This is a lesson in matching side chains to a mixed surface. The target is the DUF6471 domain-containing protein from Noviherbaspirillum denitrificans, and the binder is a nanobody, a single antibody domain that reaches its target mainly through three loops, CDR1, CDR2 and CDR3. Both chains are numbered sequentially from their first residue.

Target sequence: MDWGGEARRILKTEMQALSWGYRDLSEHLGILGVEMDPPAINRRINRGNFSAAFLLMCLKAMRLRIDVVPEGSAPKRRAEREKPIDALESVIEIWGTKAR

Starting nanobody: QVQLVETGGGLVQPGGSLRLSCAASGFNFKSGAYGWARQVPGKGLEWVSYILYNGKSGYQDSVKGRFTISRDNAKSTVYLQMNSLKPEDTAVYYCATLVFNEETDELEKSWGQGTQVTVSS

Here is the predicted structure of the unmutated complex.
């Protein structure tokens, strides 16, 4: 099993579903406060040596989460996205509100 | 510790202009994403604008074309230039930052104390 290749495939599949390039991912990672330009993202994803934290951040930037289920579970139907991801809406969701 | 201090608020007539400043300290300013939010007393917080580490920025539709966010990394300061001000822009304006700390793998979020902007005849 090529685990690094599987992790890379997950990211590339979800980026393709959004029609995102590395520039788009770089912008949305920037909304998370992550400084990583498109060439750096390209290198990290394609080497397949990125951390689990990096994987989760990239999924969050794409407004995705991971659900863990037992092996042999029926595959979940993939939800279709109704709208492109909006950067300001991502700021609202991720940055939240001022604590009282 | 991250500290954000807003200045530049005040009373201005409709159609006027103000420039808000947000001075940042206690962290690596260049890495941060910054934003401006506003709040009318008794109402919820409303995001106005954001600016990323590379200078890319975005705006709420109601201020697009009138407000401009910018950053000066040498002065560790974020600005919000507000032109063609309307009474509806009256609010307390807050600066905020979000920085990913690669050493701790944690998102660090901080807010300023706010500065009052009043647009009235």
């Amino acid at each position: 099993m090529d685990w690094g290749g599987e992790a890379r495939r997950i990211l590339k599949t979800e980026m393709q579903a959004l029609s995102w390039g590395y520039r788009d991912l770089s912008e949305h990672l920037g909304i998370l406060g992550v400084e990583m330009d498109p060439p750096a993202i390209n290198r990290r994803i394609n080497r397949g040596n990125f951390s689990a934290a990096f994987l989760l951040m990239c999924l969050k930037a794409m407004r995705l989460r991971i659900d863990v289920v037992p092996e042999g579970s029926a595959p979940k139907r993939r939800a279709e996205r109704e709208k492109p991801i909006d950067a300001l809406e991502s700021v609202i969701e991720i940055w939240g509100t001022k604590a009282r | 510790q991250v500290q954000l201090v807003e200045t530049g608020g005040g009373l201005v007539q409709p159609g006027g202009s103000l420039r808000l400043s947000c001075a940042a300290s206690g962290f690596n300013f260049k890495s941060g994403a910054y934003g401006w939010a506003r709040q009318v007393p008794g109402k919820g917080l409303e995001w106005v604008s954001y600016i990323l580490y590379n200078g890319k920025s975005g705006y709420q539709d109601s201020v697009k074309g009138r407000f401009t966010i910018s950053r000066d990394n040498a002065k560790s300061t974020v600005y919000l230039q507000m032109n063609s001000l309307k009474p509806e822009d009256t609010a307390v304006y807050y600066c905020a930052t979000l920085v990913f700390n690669e050493e701790t793998d944690e998102l660090e979020k901080s807010w300023g104390q706010g500065t009052q902007v009043t647009v009235s005849s």

The target site is made of two helical stretches and the loops that follow them. Target residues Ile31, Leu32, Leu88, Val91, Ile92 and Trp95 offer nonpolar surface, but the acids Glu27, Glu35 and Asp37 and the base Lys98 lie among them, and loop backbone is open to hydrogen bonding. A binder must cover the greasy parts without stranding charge or polar groups. In the starting design, binder Leu52 and Tyr50 (CDR2) cover nonpolar helix surface, binder Lys56 pairs with target Glu27, and several binder residues surround target Trp95. Every structure and every effect on binding described here is a computed estimate; nothing has been measured.

The first design carries Tyr34→Phe, in CDR1. The mutation is predicted to make no difference to binding. Tyr34 only grazes target Trp95, and Phe34 does the same. The change removes one hydroxyl that has no modelled partner on the target, which fits the flat result. The starting design remains the incumbent.

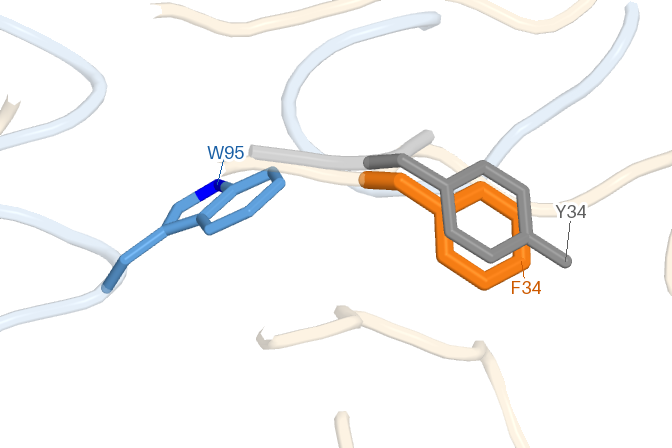
Tyr34→Phe beside target Trp95, with the old side chain gray, the new one orange and the target blue. Only one of the repeated predictions is pictured each time, with dashes for its possible hydrogen bonds; the text goes by what most predictions agree on, which may be fewer bonds.

Next come Tyr53→Trp + Leu98→Arg + Phe100→Leu. For the binder in complex with the target, this variant is predicted to be an affinity-enhancing change, and it becomes the incumbent. In CDR2, Tyr53 hydrogen-bonds to target Ser26 and the Met36 backbone; Trp53 gives these up to pack on Glu35, Met36 and Asp37. In CDR3, Arg98 gains a hydrogen bond to the backbone of target Trp95 while still packing on that residue, and Leu100 keeps the contacts of Phe100. A broader aromatic surface and a new polar contact may both help, but the design cannot divide the credit.

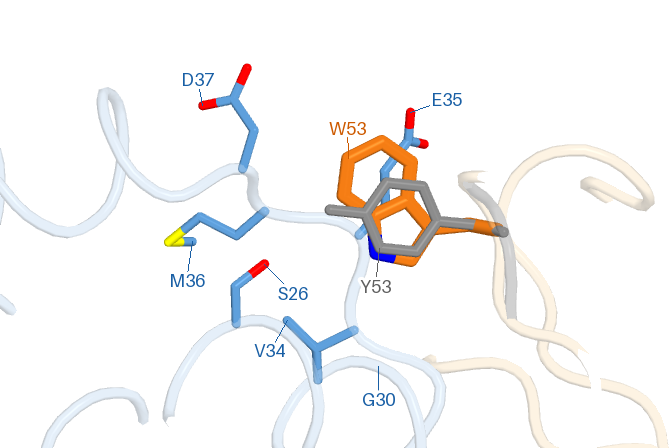
Tyr53→Trp, shown with target residues Ser26, Gly30, Val34, Glu35, Met36 and Asp37.

The next design combines Lys56→Asn + Arg98→Ala + Lys109→Glu. When these are introduced, the complex with the target is predicted to be far weaker. In the incumbent, Lys56 forms a salt bridge with target Glu27 and Arg98 holds Trp95, while Lys109 has no lasting contact. The model does not settle on a placement for the variant, so its new contacts cannot be read. Losing the positive charge opposite Glu27 is one plausible cause among three mutations. The incumbent stays.

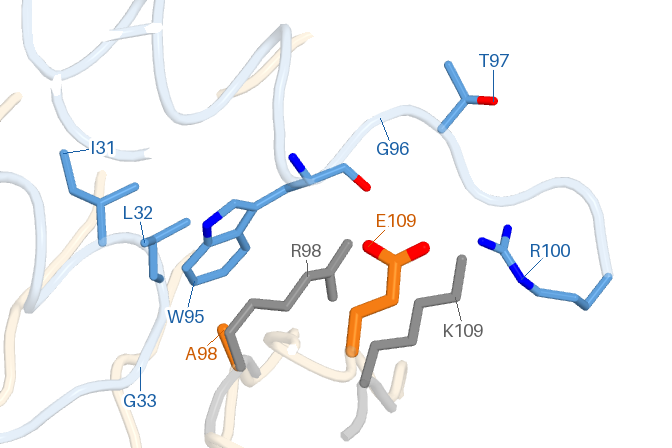
Arg98→Ala and Lys109→Glu, laid onto the earlier design's pose near target residues Ile31, Leu32, Gly33, Trp95, Gly96, Thr97 and Arg100.

Ala33→Arg + Leu107→Trp is predicted to impair binding severely. Ala33, in CDR1, is a small residue packed on target Trp95; Leu107, in CDR3, packs on target Leu32. Again no reliable placement emerges for the variant. Both replacements are much larger, and Arg33 also brings charge to an aromatic neighbor, so poor fit is a reasonable inference, though neither mutation can be singled out. The incumbent is unchanged.

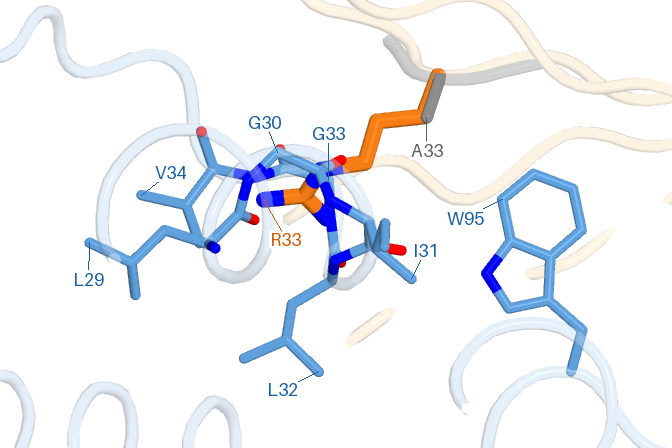
Ala33→Arg, laid onto the earlier design's pose near target residues Leu29 through Val34 and Trp95.

Trp53→Leu + Leu100→Arg follows. For the binder in complex with the target, this variant is predicted to be an affinity-reducing change, and it is set aside. Leu53 merely brushes target Gly33, where Trp53 packed on Glu35, Met36 and Asp37. Arg100 loses the backbone pairing with Gly33 and the packing on Val34 and Met57. Binder Ser31 also loses its hydrogen bond to Glu35. New contacts from binder Leu45 to Lys98 and Lys109 to Trp95 do not appear to compensate. The smaller residue at 53 and the charged one at 100 are both suspects.

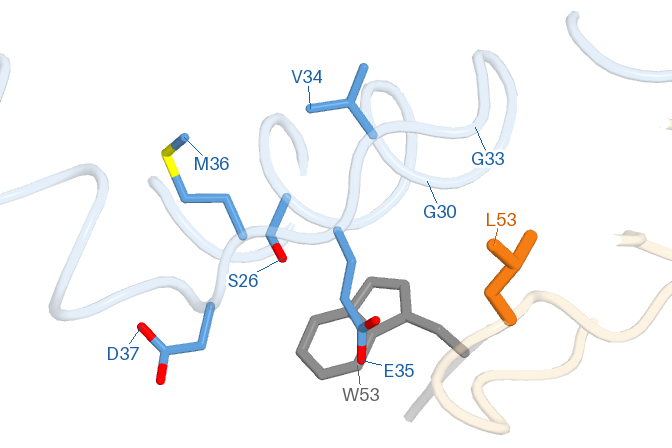
Trp53→Leu near target residues Ser26, Gly30, Gly33, Val34, Glu35, Met36 and Asp37.

With Arg98→Asn + Val99→Tyr + Lys109→Glu, all in CDR3, the complex with the target is predicted to be weaker. Asn98 actually makes hydrogen bonds to the Ile31 backbone and to Trp95, and packs on Leu32 and Trp95; Glu109 packs on target Lys98. Tyr99, like Val99, makes only marginal contact. Elsewhere, however, binder Ser31 loses Glu35, Tyr94 loses Lys98, and Trp111 moves from Thr97 to Ala99. The losses may outweigh the gains, but the contacts do not settle it. The incumbent holds.

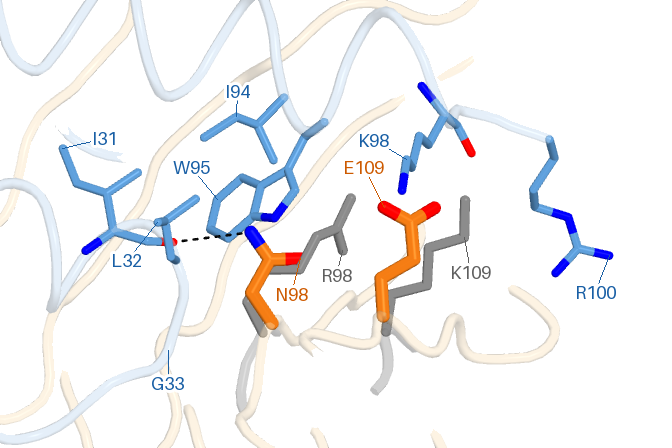
Arg98→Asn and Lys109→Glu near target residues Ile31, Leu32, Gly33, Ile94, Trp95, Lys98 and Arg100.

Lys109→Gln, tested alone, is predicted to improve binding, and the new design is the incumbent from here on. Lys109 has no lasting target contact, whereas Gln109 hydrogen-bonds to the backbone of Trp95 and packs on that residue. An uncharged polar side chain plausibly suits this spot, which offers both backbone and an aromatic ring. Nearby, Arg98 moves its hydrogen bond from the Trp95 backbone to that of Leu32 and now packs on Leu32 as well.

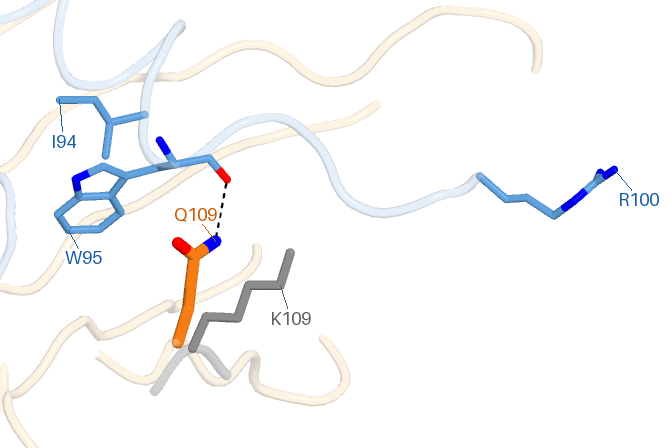
Lys109→Gln near target residues Ile94, Trp95 and Arg100.

The next design pairs Tyr34→Phe with Leu107→Ile. For the binder in complex with the target, the variant is predicted to be an affinity-enhancing change, and it replaces the incumbent. Phe34 still only skims Trp95. Ile107 packs on target Leu32 alone, while Leu107 also reached Gly33, Val34 and Met57. Fewer contacts do not explain a gain. Since Tyr34→Phe was neutral in an earlier background, Ile107 is the likelier contributor, but this is not proof.

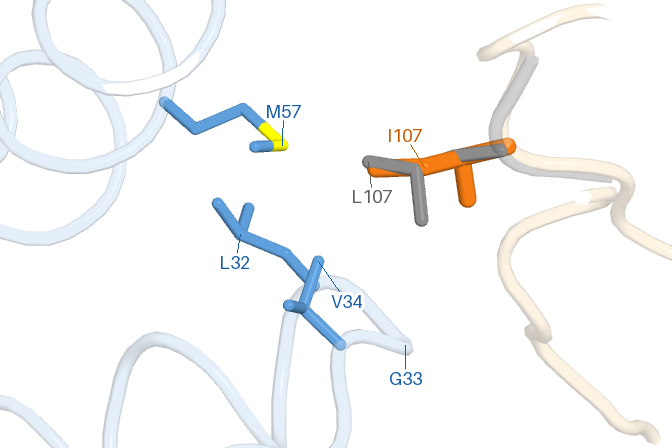
Leu107→Ile near target residues Leu32, Gly33, Val34 and Met57.

When Gly35→Val is introduced in CDR1, the complex with the target is predicted to be weaker. Gly35 lies close to Trp95 with almost no contact; Val35 packs on it. Yet binder Trp47 loses its hydrogen bond to the Gly96 backbone, and binder Trp111 loses Thr97. The added bulk probably disturbs these neighbors, so a new nonpolar contact comes at a price. Gly35 is retained.

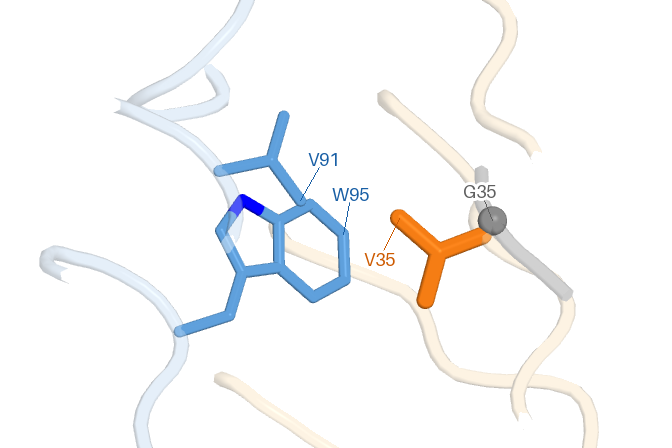
Gly35→Val near target residues Val91 and Trp95.

Ser31→Thr + Leu52→Ile is predicted to make no real difference to binding. Thr31 keeps the packing on target Glu35 but loses the hydrogen bond. Ile52 repeats the contacts of Leu52 with Glu27, Gly30 and Ile31, as expected for a side chain of the same size and character. Binder Tyr50 gains Ile31 while Trp53 loses Met36. Neither mutation is carried forward.

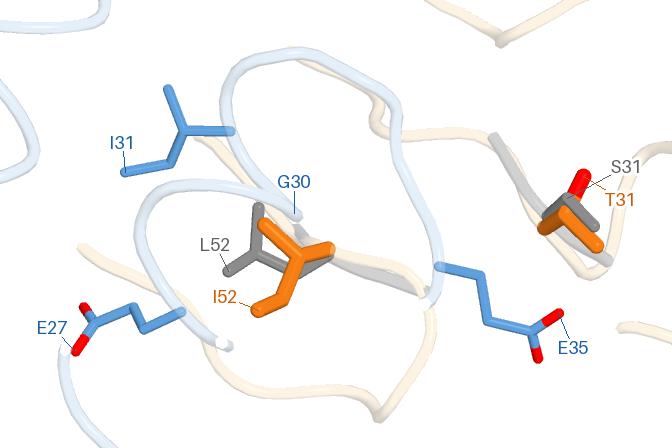
Ser31→Thr and Leu52→Ile near target residues Glu27, Gly30, Ile31 and Glu35.

Now consider Tyr50→Trp + Leu100→Glu. For the binder in complex with the target, this variant is predicted to be a strongly affinity-reducing change. Trp50 packs on the same target residues as Tyr50: Ala87, Leu88 and Val91. Glu100 keeps the backbone pairing with Gly33 but loses the packing on Val34, and Ile107 loses Leu32. A charge replacing a nonpolar side chain is a likely part of the problem, though Trp50 cannot be cleared. The incumbent stands.

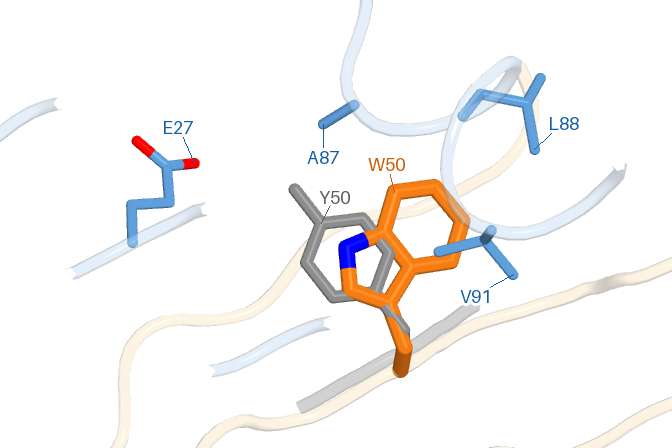
Tyr50→Trp near target residues Glu27, Ala87, Leu88 and Val91.

When Ile107→Phe is introduced, the complex with the target is predicted to be weaker. Phe107 packs on Leu32, Gly33, Val34 and Met57, where Ile107 touches Leu32 only; binder Tyr50 even gains a hydrogen bond to Glu27. The contacts therefore do not explain the loss. The larger ring may fit less comfortably, but that is a guess. Ile107 stays.

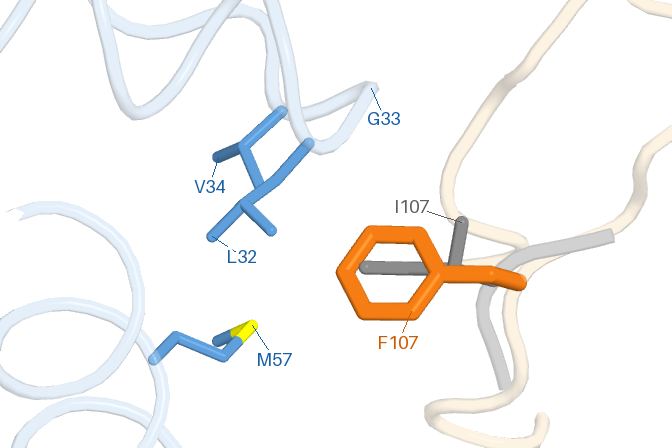
Ile107→Phe near target residues Leu32, Gly33, Val34 and Met57.

Gly35→Asn + Leu52→Arg + Leu100→Asn is predicted to impair binding severely. Leu52 covers Glu27, Gly30 and Ile31, and Leu100 packs on Val34; both become polar, while Gly35 gains a side chain near Trp95. The variant's placement is too uncertain to show what replaces those contacts. Loss of nonpolar cover is a fair inference, with no single culprit. The incumbent is kept.

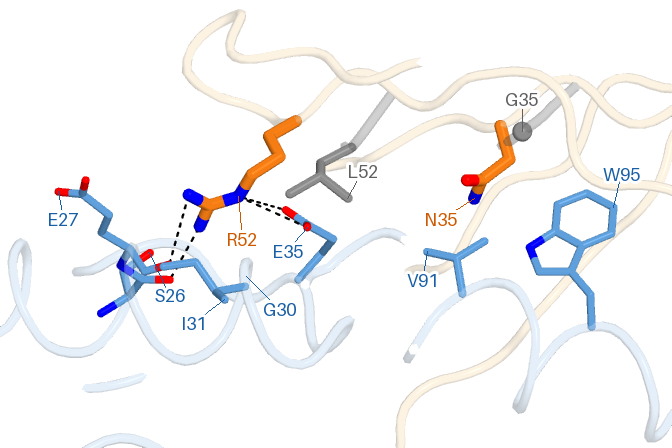
Gly35→Asn and Leu52→Arg near target residues Ser26, Glu27, Gly30, Ile31, Glu35, Val91 and Trp95.

The next design holds Trp53→Tyr + Arg98→Asn. For the binder in complex with the target, it is predicted to be a strongly affinity-reducing change, so it is not adopted. Tyr53 recovers the hydrogen bonds to Ser26 and the Met36 backbone, yet these do not rescue the design. Asn98 still packs on Leu32 and Trp95 but lacks Arg98's hydrogen bond to the Leu32 backbone, and Gln109 no longer packs on Trp95. The shorter, uncharged side chain at 98 may matter, but the two mutations remain entangled.

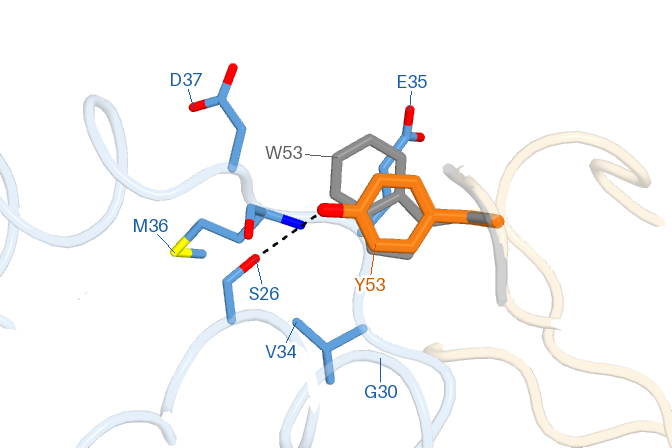
Trp53→Tyr near target residues Ser26, Gly30, Val34, Glu35, Met36 and Asp37.

When Tyr59→Phe is introduced in CDR2, the complex with the target is predicted to be no different. Both side chains sit at the margin, just reaching target Leu88. As at position 34, the hydroxyl has no modelled target partner, so little should change when it goes. Tyr59 remains in the incumbent.

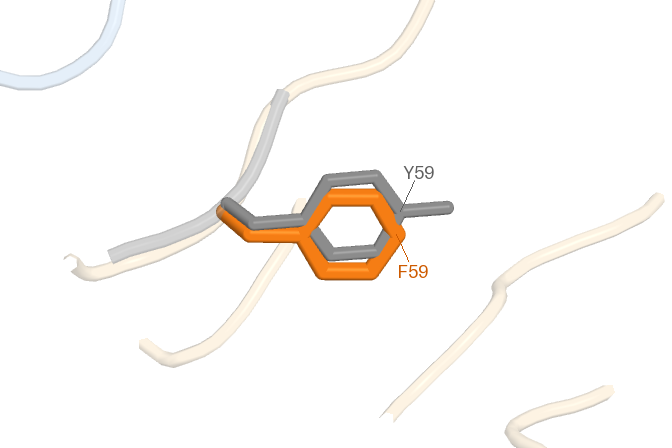
Tyr59→Phe, with no target residue close enough to be drawn.

Leu52→Pro + Tyr59→Phe is predicted to impair binding severely. Pro52 packs only on Gly30, giving up Glu27 and Ile31, while Phe59 behaves like Tyr59. Because Tyr59→Phe alone was neutral against this same incumbent, Pro52 is the probable cause, plausibly through its reduced nonpolar contact. The incumbent retains Leu52.

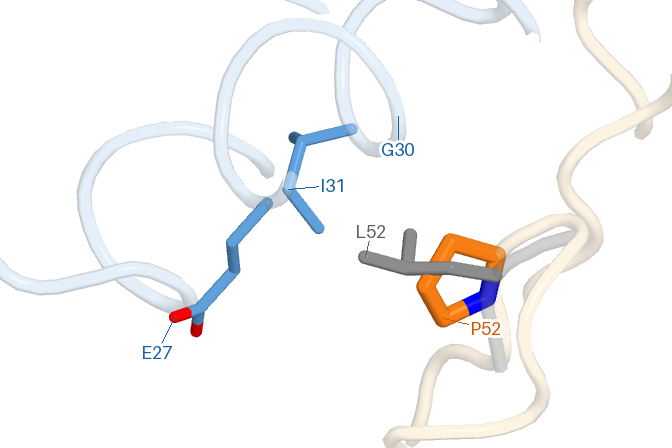
Leu52→Pro near target residues Glu27, Gly30 and Ile31.

The same position is tested alone with Leu52→Tyr. For the binder in complex with the target, this is predicted to be a strongly affinity-reducing change. Leu52 packs on Glu27, Gly30 and Ile31; the model gives no dependable position for Tyr52. Tyr is larger and carries a polar hydroxyl, so it may not fit where Leu does. The incumbent is unchanged.

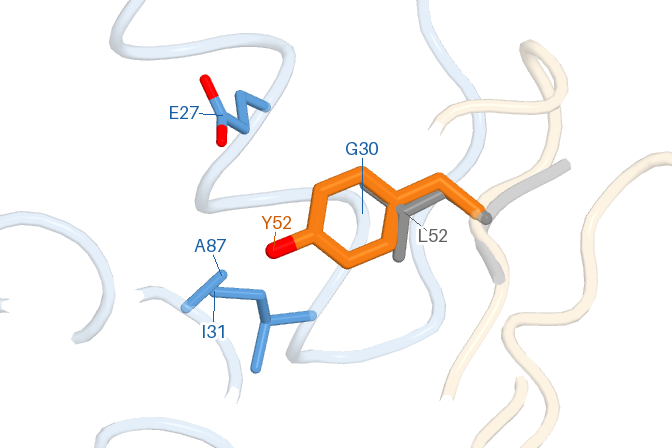
Leu52→Tyr near target residues Glu27, Gly30, Ile31 and Ala87.

When Arg98→Ala is introduced by itself, the complex with the target is predicted to be far weaker. Ala98 keeps some packing on Trp95 but loses Leu32, both the packing and the backbone hydrogen bond. Gln109 also loses its hold on Trp95, and Trp53 loses Met36. Ala is too short and nonpolar to replace what Arg98 does, which plausibly accounts for much of the loss. Arg98 stays.

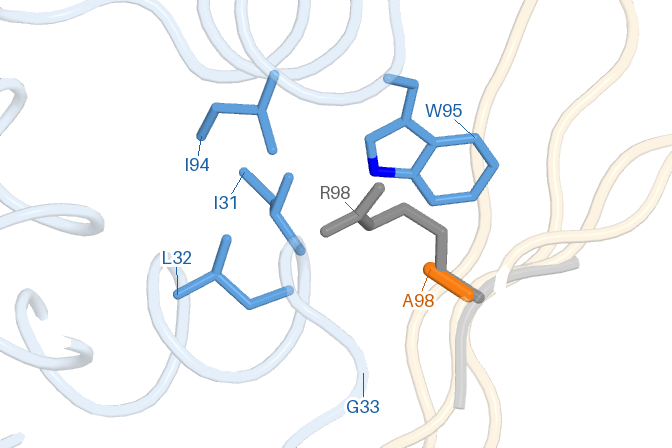
Arg98→Ala near target residues Ile31, Leu32, Gly33, Ile94 and Trp95.

Another design carries Phe34→Glu + Gly35→Asp. The pair is predicted to impair binding. Asp35 gains a hydrogen bond to Trp95 and packs on it, whereas Glu34 has no lasting contact. Meanwhile binder Ala33 loses Trp95, Trp47 loses the Gly96 backbone, and Tyr94 loses Lys98. Two acids introduced beside a largely nonpolar patch may cost more than one hydrogen bond returns. The pair is rejected.

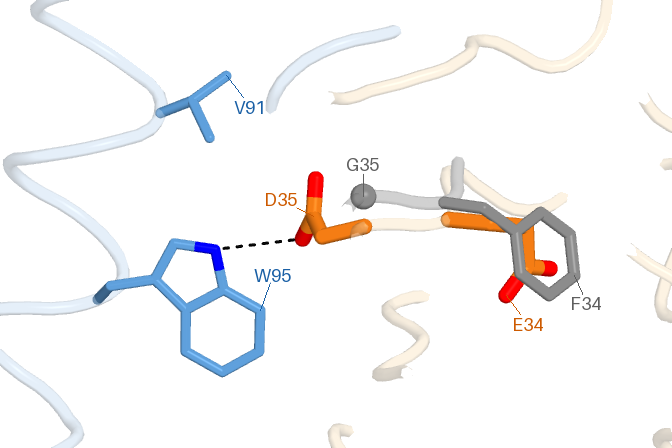
Phe34→Glu and Gly35→Asp near target residues Val91 and Trp95.

The best design overall is therefore the one that has stood since Tyr34→Phe + Leu107→Ile. Relative to the start it carries Tyr34→Phe, Tyr53→Trp, Leu98→Arg, Phe100→Leu, Leu107→Ile and Lys109→Gln, and it is predicted to bind far better.

Final nanobody: QVQLVETGGGLVQPGGSLRLSCAASGFNFKSGAFGWARQVPGKGLEWVSYILWNGKSGYQDSVKGRFTISRDNAKSTVYLQMNSLKPEDTAVYYCATRVLNEETDEIEQSWGQGTQVTVSS

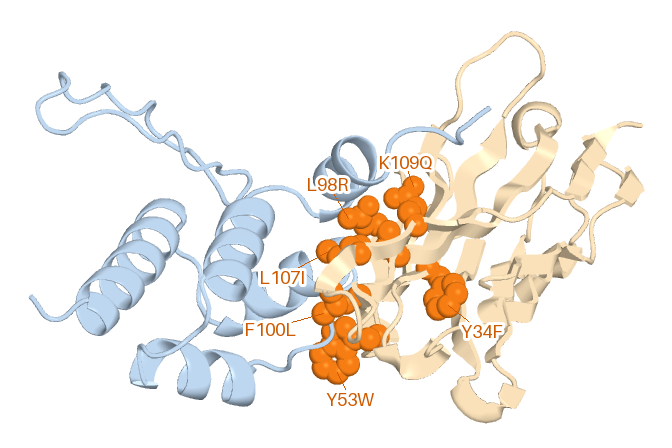
The whole final complex, with the target pale blue, the binder pale orange and the side chains that differ from the start as orange spheres.

What does this target want from a binder? The predictions favor a medium-sized, nonpolar side chain at binder position 52, against target Gly30 and Ile31: Leu serves, Ile appears equivalent, and Tyr, Pro and probably Arg do not. Around target Trp95 and Leu32, they favor Arg at 98, clearly over Ala, and Gln at 109 over Lys. Ile at 107 is favored over Phe, and probably over Leu.

Other lessons are less certain because mutations came together. Trp at 53 belongs to the best design, and designs replacing it with Leu or Tyr are predicted to do worse, but always with a second change. Leu at 100 looks preferable to Arg, Glu or Asn, again never in isolation. Keeping Lys56 opposite target Glu27 and a small Ala33 against Trp95 seems prudent. Position 35 is best left as Gly, since Val alone is predicted to hurt and the designs with Asn or Asp also fare worse. At 34 and 59, Tyr and Phe look interchangeable. Above all, the predictions favor keeping bulk and charge out of the close-packed nonpolar contacts, and they warn against judging a mutation by its number of contacts: Phe107 gains several and is still predicted to weaken binding.